Client: The target is a Streptomyces protein containing a resolvase/invertase-type recombinase catalytic domain. Its sequence, possibly just one domain, is: MGVERFKVIVYVCTAANADLSLSRQECIEHAEMYGWDVVATIVDNTGLSAPQGRTGLSEAVERIKANEAGAILTAYRSMISPRQDEYDQIVAEVEEVGGFLAVRDRER

The starting binder is a nanobody: EVQLVESGGGLVQAGGSLRLSCVASGIISDDQPMAWYRQPPGNERDWVATIYGRNTHYADSVKGRFTVSRDNAKNTLYLQMNSLEPEDTATYYCWDYSRGIWGQGTLVTVSS

Modelled complex:
């Protein structure tokens, strides 16, 4: 009966020097605090210079479209894009397929 | 300080309907995800519904019976609950994800 949870996908993307394990853990703890169910953790390890290699972000969006989760949860805005125009485009894409982007720390 | 205040709870017979309201003391907008949760007596708080823009998501236990909506002009989130069952008995909470705040809750009791 009672253990239904809003489903989310954790997405992290590493720049070459980022500690991916800490960011992933912080997202999982954030989801647990809100009672969200993390149905997948997806990692892009493409670095900042290869935006076309973000196949993990594309997979996360496809899972939202397939109704497997309702949101993508990430640690920082820069994990989606350091460019505001690309960030806004990705936010719009997630919303178009029925989800939303949740960012743990929007100031980074 | 933004606050959320839920209302509209009460006692209702099984099969009945209630509409819950959650009034925010600050502005709410379509680009801010909001949700309803409920806590049955002696149990954990469960997710009920989420709304963002025109997109809505529902827990399987309420799908087809509950509808979440919002009126941004009134800074109000609604939960329309139809075909209520005794298992829907709980304190219902409004959640504002962007601000990270909960309301005080409104009690819904569904009698058989």
């Amino acid at each position: 009966m009672g253990v239904e949870r809003f489903k989310v996908i954790v997405y992290v993307c590493t720049a070459a020097n980022a500690d991916l394990s800490l960011s992933r853990q912080e997202c999982i703890e954030h989801a647990e605090m809100y009672g969200w169910d993390v149905v997948a953790t997806i990692v892009d390890n493409t670095g900042l210079s290869a935006p076309q290699g973000r196949t993990g972000l594309s997979e996360a969006v496809e899972r939202i479209k397939a109704n497997e989760a309702g949101a993508i949860l990430t640690a920082y805005r820069s994990m989606i894009s350091p460019r505001q125009d690309e960030y806004d485009q990705i936010v719009a894409e997630v919303e178009e397929v029925g989800g939303f982007l949740a960012v743990r720390d929007r100031e980074r | 300080e933004v606050q959320l205040v839920e209302s509209g709870g009460g006692l209702v017979q099984a099969g009945g309907s209630l509409r819950l309201s959650c009034v925010a003391s600050g502005i709410i907008s379509d680009d801010q995800p909001m949700a309803w949760y409920r806590q049955p007596p002696g149990n954990e708080r469960d997710w009920v519904a989420t709304i963002y823009g025109r997109n809505t998501h529902y827990a399987d236990s309420v799908k087809g019976r509950f509808t979440v909506s919002r009126d941004n002009a009134k800074n109000t989130l609604y939960l329309q609950m139809n075909s209520l069952e005794p298992e829907d008995t709980a304190t219902y909470y409004c959640w504002d994800y962007s601000r990270g705040i909960w309301g005080q809750g409104t009690l819904v009791t569904v009698s058989s």

Where do the two meet?

Consultant: All structures and binding effects here are computed estimates that no experiment has checked. Numbering runs sequentially along each chain and follows no antibody scheme.

The binder's framework meets the target's N-terminal loop: binder W47 pairs backbones with target E4 and lies against R5 and F6, binder D60 and S61 hydrogen-bond to E4, and binder E44 forms a salt bridge with R5. CDR2 covers target F6, E95, G98 and F100, with CDR1's P33 also against F100. In CDR3, W95 and Y97 meet target Y34 and W36, respectively, while framework Y37 bonds to the Y34 backbone. Each mutant is compared with the reference, meaning the best design so far.

Client: What does A59K do in the binder's CDR2?

Consultant: Predicted binding is reduced. The alanine rests against target E4, and although lysine might seem a natural partner for glutamate, the mutant has no reliably modelled position on the target. The longer side chain may not fit there. The starting design remains the reference.

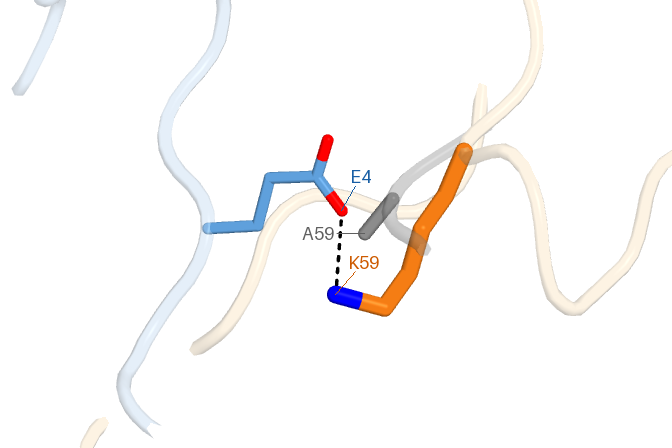
Binder change A59K is shown near target E4, with the old side chain gray, the new one orange and the target's residues blue. These views use one predicted model apiece and draw its polar contacts as dashes; the discussion ignores those that don't recur across predictions.

Client: What about T50E, also in CDR2?

Consultant: The modelled interaction gets much weaker. The threonine lies against the ring of target F6, while the glutamate mutant cannot be placed with confidence. A charge beside that nonpolar ring could be costly, but this is only an inference.

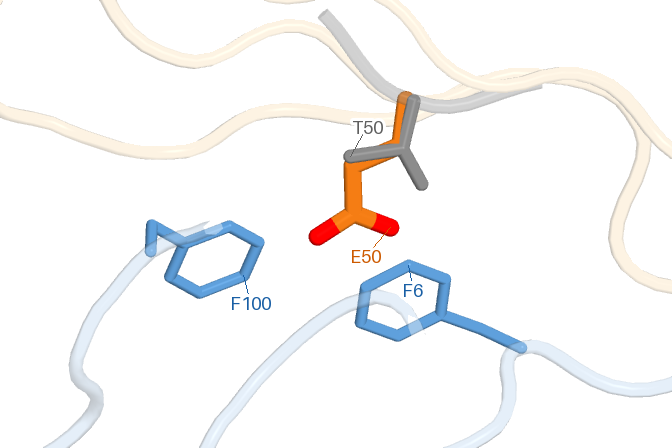
Binder change T50E is shown with target F6 and F100.

Client: And H57F, in the same loop?

Consultant: Predicted binding is greatly improved, and this mutant becomes the reference. Histidine touches target F6 and hydrogen-bonds to the G98 backbone. Phenylalanine gives up that bond but settles against target F6, G70, G98 and F100, and binder Y97 gains contact with target H30. A nonpolar ring probably suits this patch, where glycines allow a close approach between aromatic side chains.

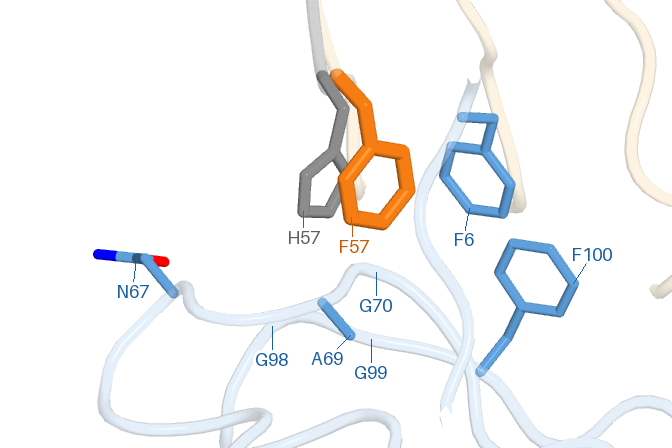
Binder change H57F is shown among target residues including F6, G70, G98 and F100.

Client: With F57 in place, how does T50G fare?

Consultant: Predicted binding is essentially unchanged, so the reference keeps threonine. Glycine loses the contact with target F6. Binder Y52 picks up F6 while letting go of target E95, and binder R54 now touches E95. These shifts may compensate for the missing side chain.

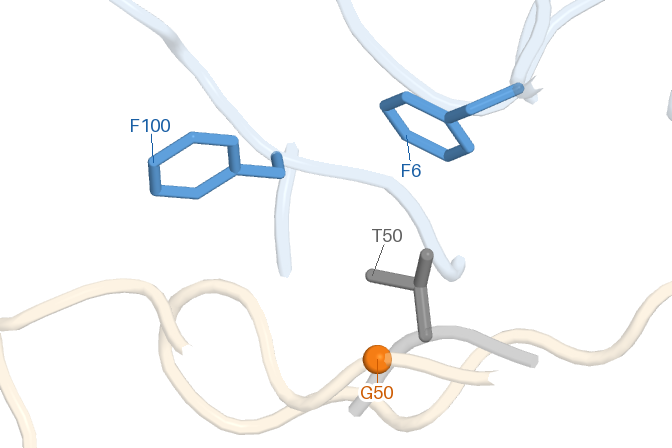
Target F6 and F100 appear beside binder change T50G.

Client: What happens with Q32V in CDR1?

Consultant: Predicted affinity is lower. The glutamine only grazes target R106, and valine finds no lasting partner. Further away, binder Y97 gains hydrogen bonds to target Y34 and W36 but loses its bond and packing with H30 and its contact with A102. The cost may therefore be indirect, through the seating of CDR3.

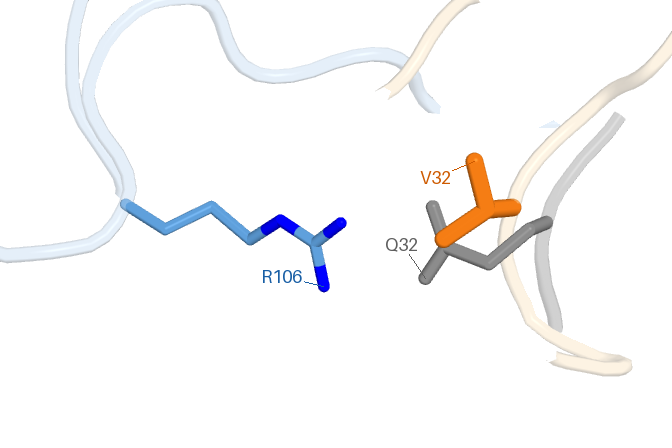
Binder change Q32V is shown near target R106.

Client: How about Y97F in CDR3?

Consultant: The predicted effect is strongly negative. Tyrosine hydrogen-bonds to target H30 and nestles against H30, Y34, W36 and A102. Phenylalanine retains only the W36 packing and makes a backbone hydrogen bond to Y34. Since the two differ by just a hydroxyl, that group probably helps hold the ring in place.

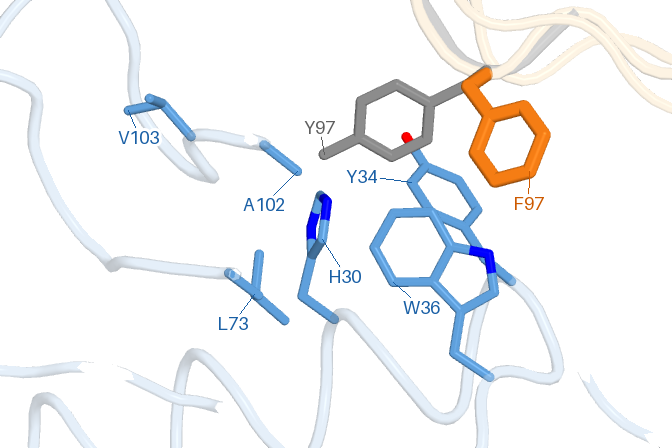
Binder change Y97F is shown with target residues including H30, Y34, W36 and A102.

Client: What does T50S give in CDR2?

Consultant: Predicted binding is sharply reduced. Threonine's contact with target F6 gives way to a complex too uncertain to interpret. It is tempting to blame the lost methyl group, but glycine lacks it too and is tolerated. The contacts do not explain this difference.

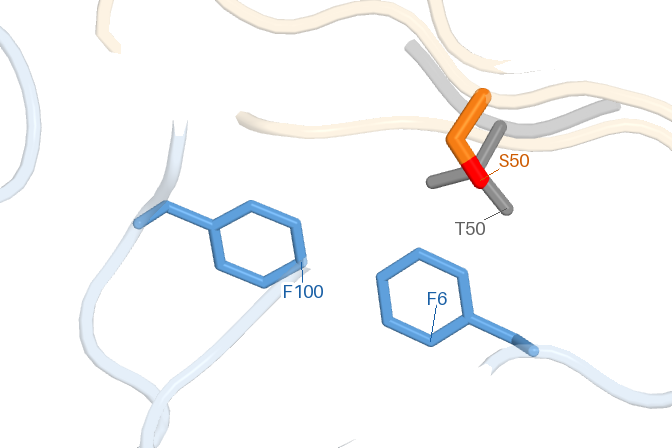
Binder change T50S is drawn alongside target F6 and F100.

Client: And N55D, further along CDR2?

Consultant: Predicted affinity is far lower. Asparagine hydrogen-bonds to the backbone of target E95 and G99 and leans on G98, whereas the mutant has no dependable binding arrangement. Aspartate has a similar shape but cannot donate hydrogen bonds to backbone carbonyls, and it brings negative charge near E95. Either could contribute.

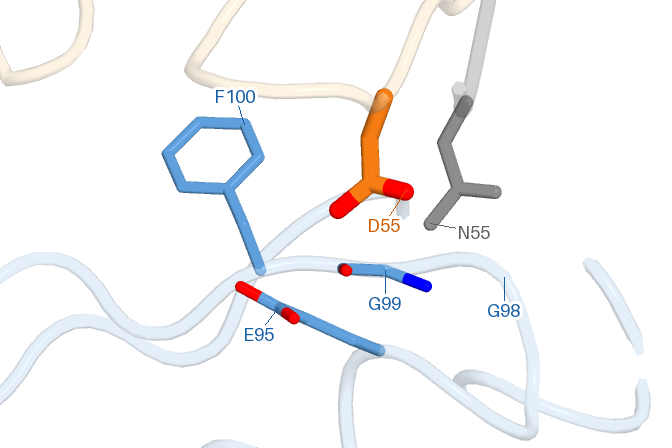
Target E95, G98, G99 and F100 are drawn around binder change N55D.

Client: What is the effect of G100M in CDR3?

Consultant: The modelled interaction becomes much weaker. The binder's glycine just brushes target Y34, and with methionine the binder's placement is uncertain. A long nonpolar side chain may be unsuitable here, though there are no trustworthy new contacts to show why.

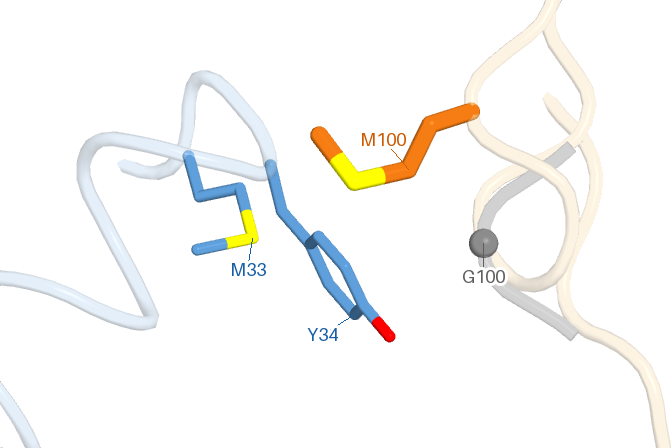
Binder change G100M is shown with target M33 and Y34.

Client: How does Y52R in CDR2 compare?

Consultant: Predicted binding is greatly reduced. Tyrosine hydrogen-bonds to target E95 and lies against both E95 and F100. Arginine could in principle pair with the glutamate, yet no convincing complex emerges. The aromatic ring may matter more than a complementary charge.

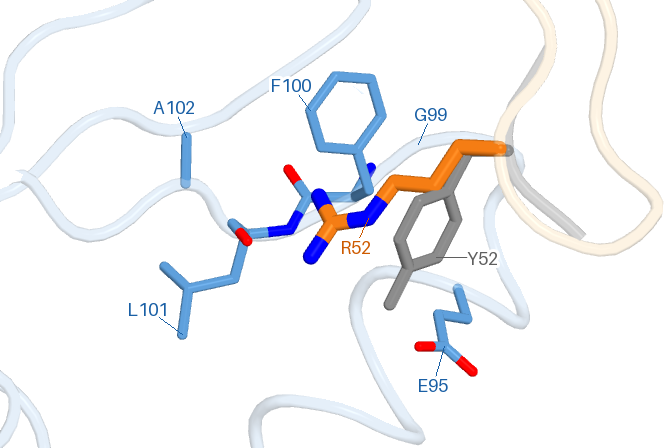
Binder change Y52R, overlaid on the earlier design's pose, is shown with target residues including E95 and F100.

Client: What about Y97W in CDR3?

Consultant: Its predicted effect is large and negative. Tyrosine's fit against target H30, Y34, W36 and A102 is replaced by no well-defined arrangement. Tryptophan is aromatic too, but it is bulkier and lacks the hydroxyl, so it probably cannot reproduce the bond to H30.

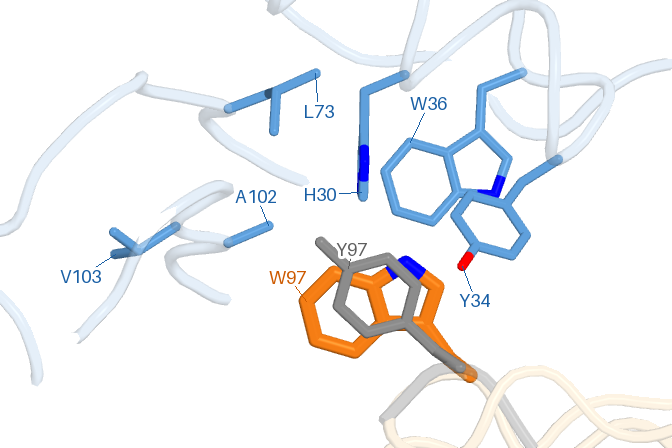
Binder change Y97W appears among target residues including H30, Y34, W36 and A102.

Client: And Y97R at that position?

Consultant: Predicted affinity is lower, though the drop is smaller than with phenylalanine or tryptophan. Arginine still lies along target Y34 and W36 but loses H30 and A102. Together, these substitutions suggest that the site prefers tyrosine's particular combination of ring and polar tip.

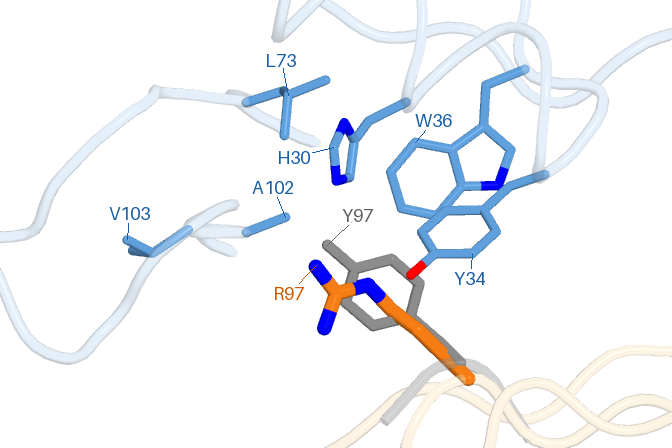
Target residues including H30, Y34, W36 and A102 surround binder change Y97R.

Client: What does S98P do next door?

Consultant: The modelled interaction gets far weaker. Serine and proline both merely skim target R106, but binder Y97 loses its packing against target H30, and binder N55 loses its bond to the target G99 backbone. Proline restricts backbone geometry, so it may shift the loop and the way the binder sits.

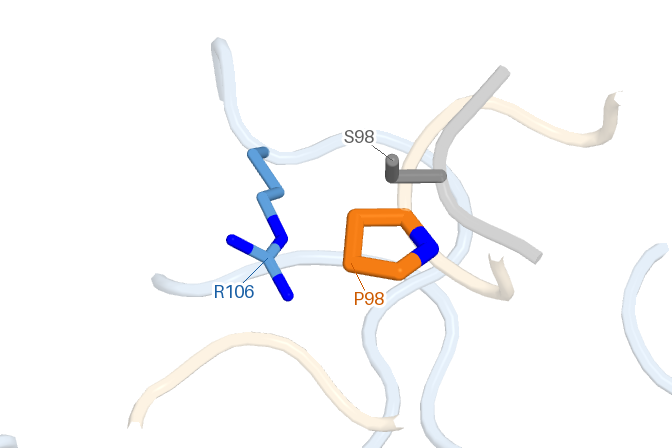
Binder change S98P is shown near target R106.

Client: And S98Q?

Consultant: Predicted binding is improved, making H57F/S98Q the reference. Serine has only a marginal contact with target R106, and glutamine has no consistent contact with the target at all. The contacts leave this gain unexplained.

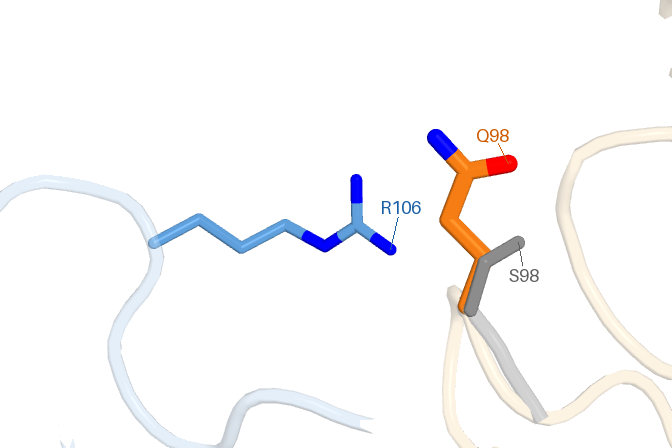
Target R106 is drawn beside binder change S98Q.

Client: On that reference, what does Y52I do in CDR2?

Consultant: Predicted affinity is much lower. The change removes the tyrosine that bonds to target E95 and rests against E95 and F100, and the mutant cannot be positioned reliably. Isoleucine is hydrophobic but branched, with no hydrogen-bonding group on its side chain. As with arginine, losing the flat ring is a plausible cause.

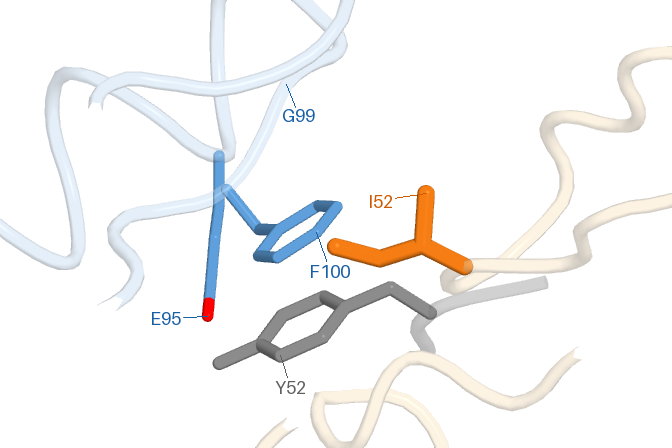
Binder change Y52I is shown with target E95, G99 and F100.

Client: How does G100D in CDR3 turn out?

Consultant: The modelled interaction gets stronger, and the reference is now H57F/S98Q/G100D. Where glycine hardly reaches target Y34, aspartate both presses against it and hydrogen-bonds to it. Given the methionine result, the position seems to reward a short hydrogen-bond acceptor more than added bulk.

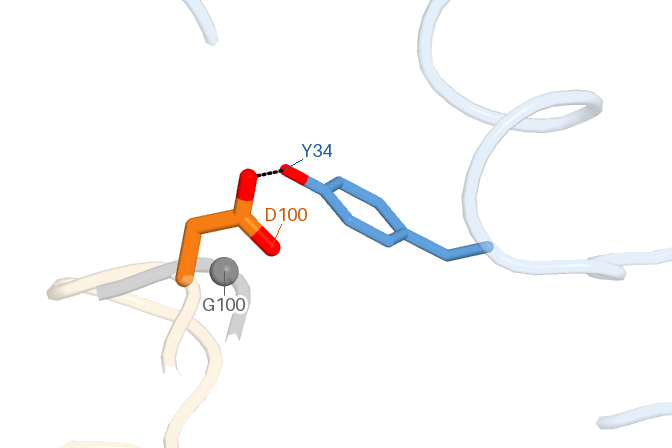
Binder change G100D is shown beside target Y34.

Client: What about F57V in CDR2?

Consultant: The predicted effect is strongly negative. Phenylalanine spans target F6, G70, G98, G99 and F100, while valine holds on to none of them. Binder W47 also loses its backbone pairing with target E4, and binder T50 loses target F100. Binder Y52 trades packing with target E95 for a G98 backbone bond and contact with G99, and binder Y97 gains target F100. Valine is probably too short to fill the patch, and the rearrangement does not make up for it.

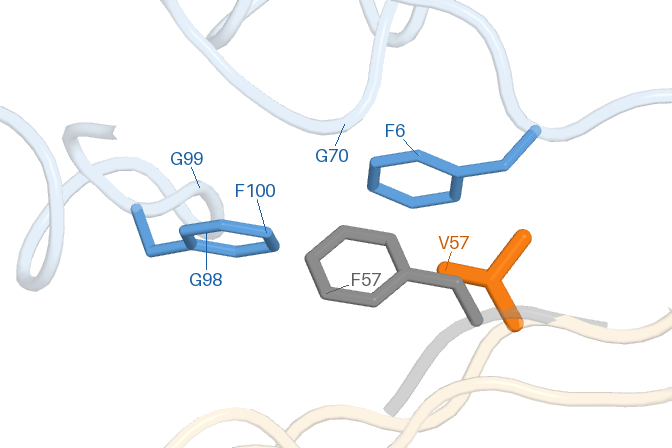
Binder change F57V is drawn with target F6, G70, G98, G99 and F100.

Client: What does N55D do in the current reference?

Consultant: Predicted binding is again greatly reduced. This time the new contacts can be read: aspartate stays against target G98 but loses the backbone bonds to E95 and G99, and binder F57 loses contact with target G98 and G99. That supports the idea that position 55 needs a hydrogen-bond donor, and asparagine stays.

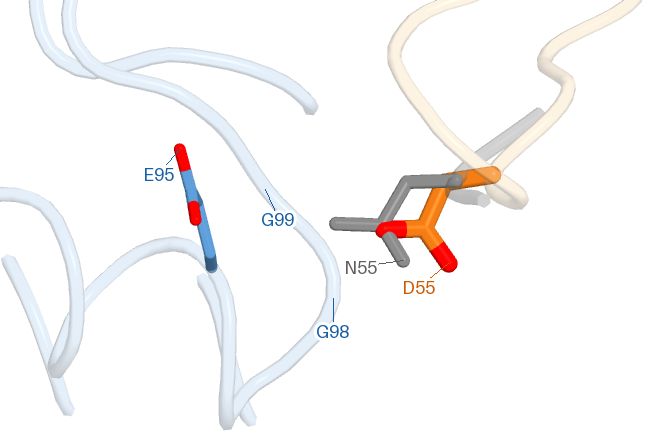
Binder change N55D is shown with target E95, G98 and G99.

Client: Which design comes out best overall?

Consultant: The H57F/S98Q/G100D mutant, which has much higher predicted affinity than the start and a confidently modelled interface. Its sequence is: EVQLVESGGGLVQAGGSLRLSCVASGIISDDQPMAWYRQPPGNERDWVATIYGRNTFYADSVKGRFTVSRDNAKNTLYLQMNSLEPEDTATYYCWDYQRDIWGQGTLVTVSS

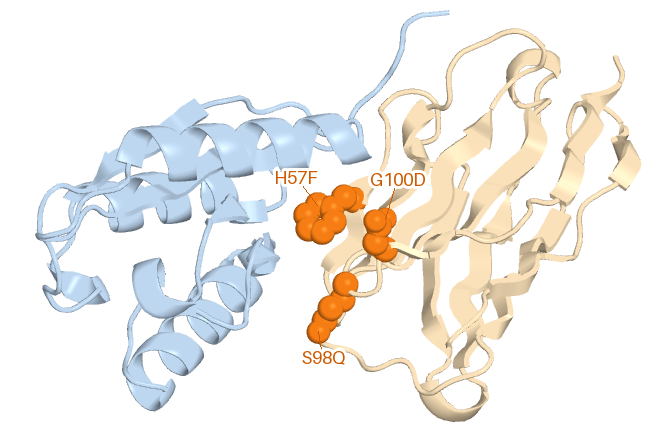
The whole final complex is shown with the target pale blue, the binder pale orange and the side chains that differ from the start as orange spheres.

Client: So what does this target want from a binder?

Consultant: The predictions favor aromatic packing backed by well-placed hydrogen bonds. In CDR2, that means phenylalanine at 57 over target F6, F100 and the nearby glycines, tyrosine at 52 against target E95 and F100, and asparagine at 55 to bond with the target backbone. In CDR3, they favor tyrosine at 97 to reach target H30 while lying against Y34, W36 and A102, and aspartate at 100 to engage target Y34. Glutamine is preferred at binder position 98, without an evident partner.

The framework contacts of binder W47, D60 and S61 with target E4, and of binder Y37 with target Y34, are present in both the starting and final designs, as is the packing of binder P33 and W95. No mutant tests those positions directly.

The predictions argue against shrinking binder F57, replacing either Y52 or Y97, or putting an acid at 50 or 55. They also disfavor valine at 32, lysine at 59, proline at 98 and methionine at 100. Adding a positive charge near a target glutamate does not help in either case tried. Conservative changes deserve caution too: Y97F, N55D and T50S each alter very little chemically, yet each greatly reduces predicted binding.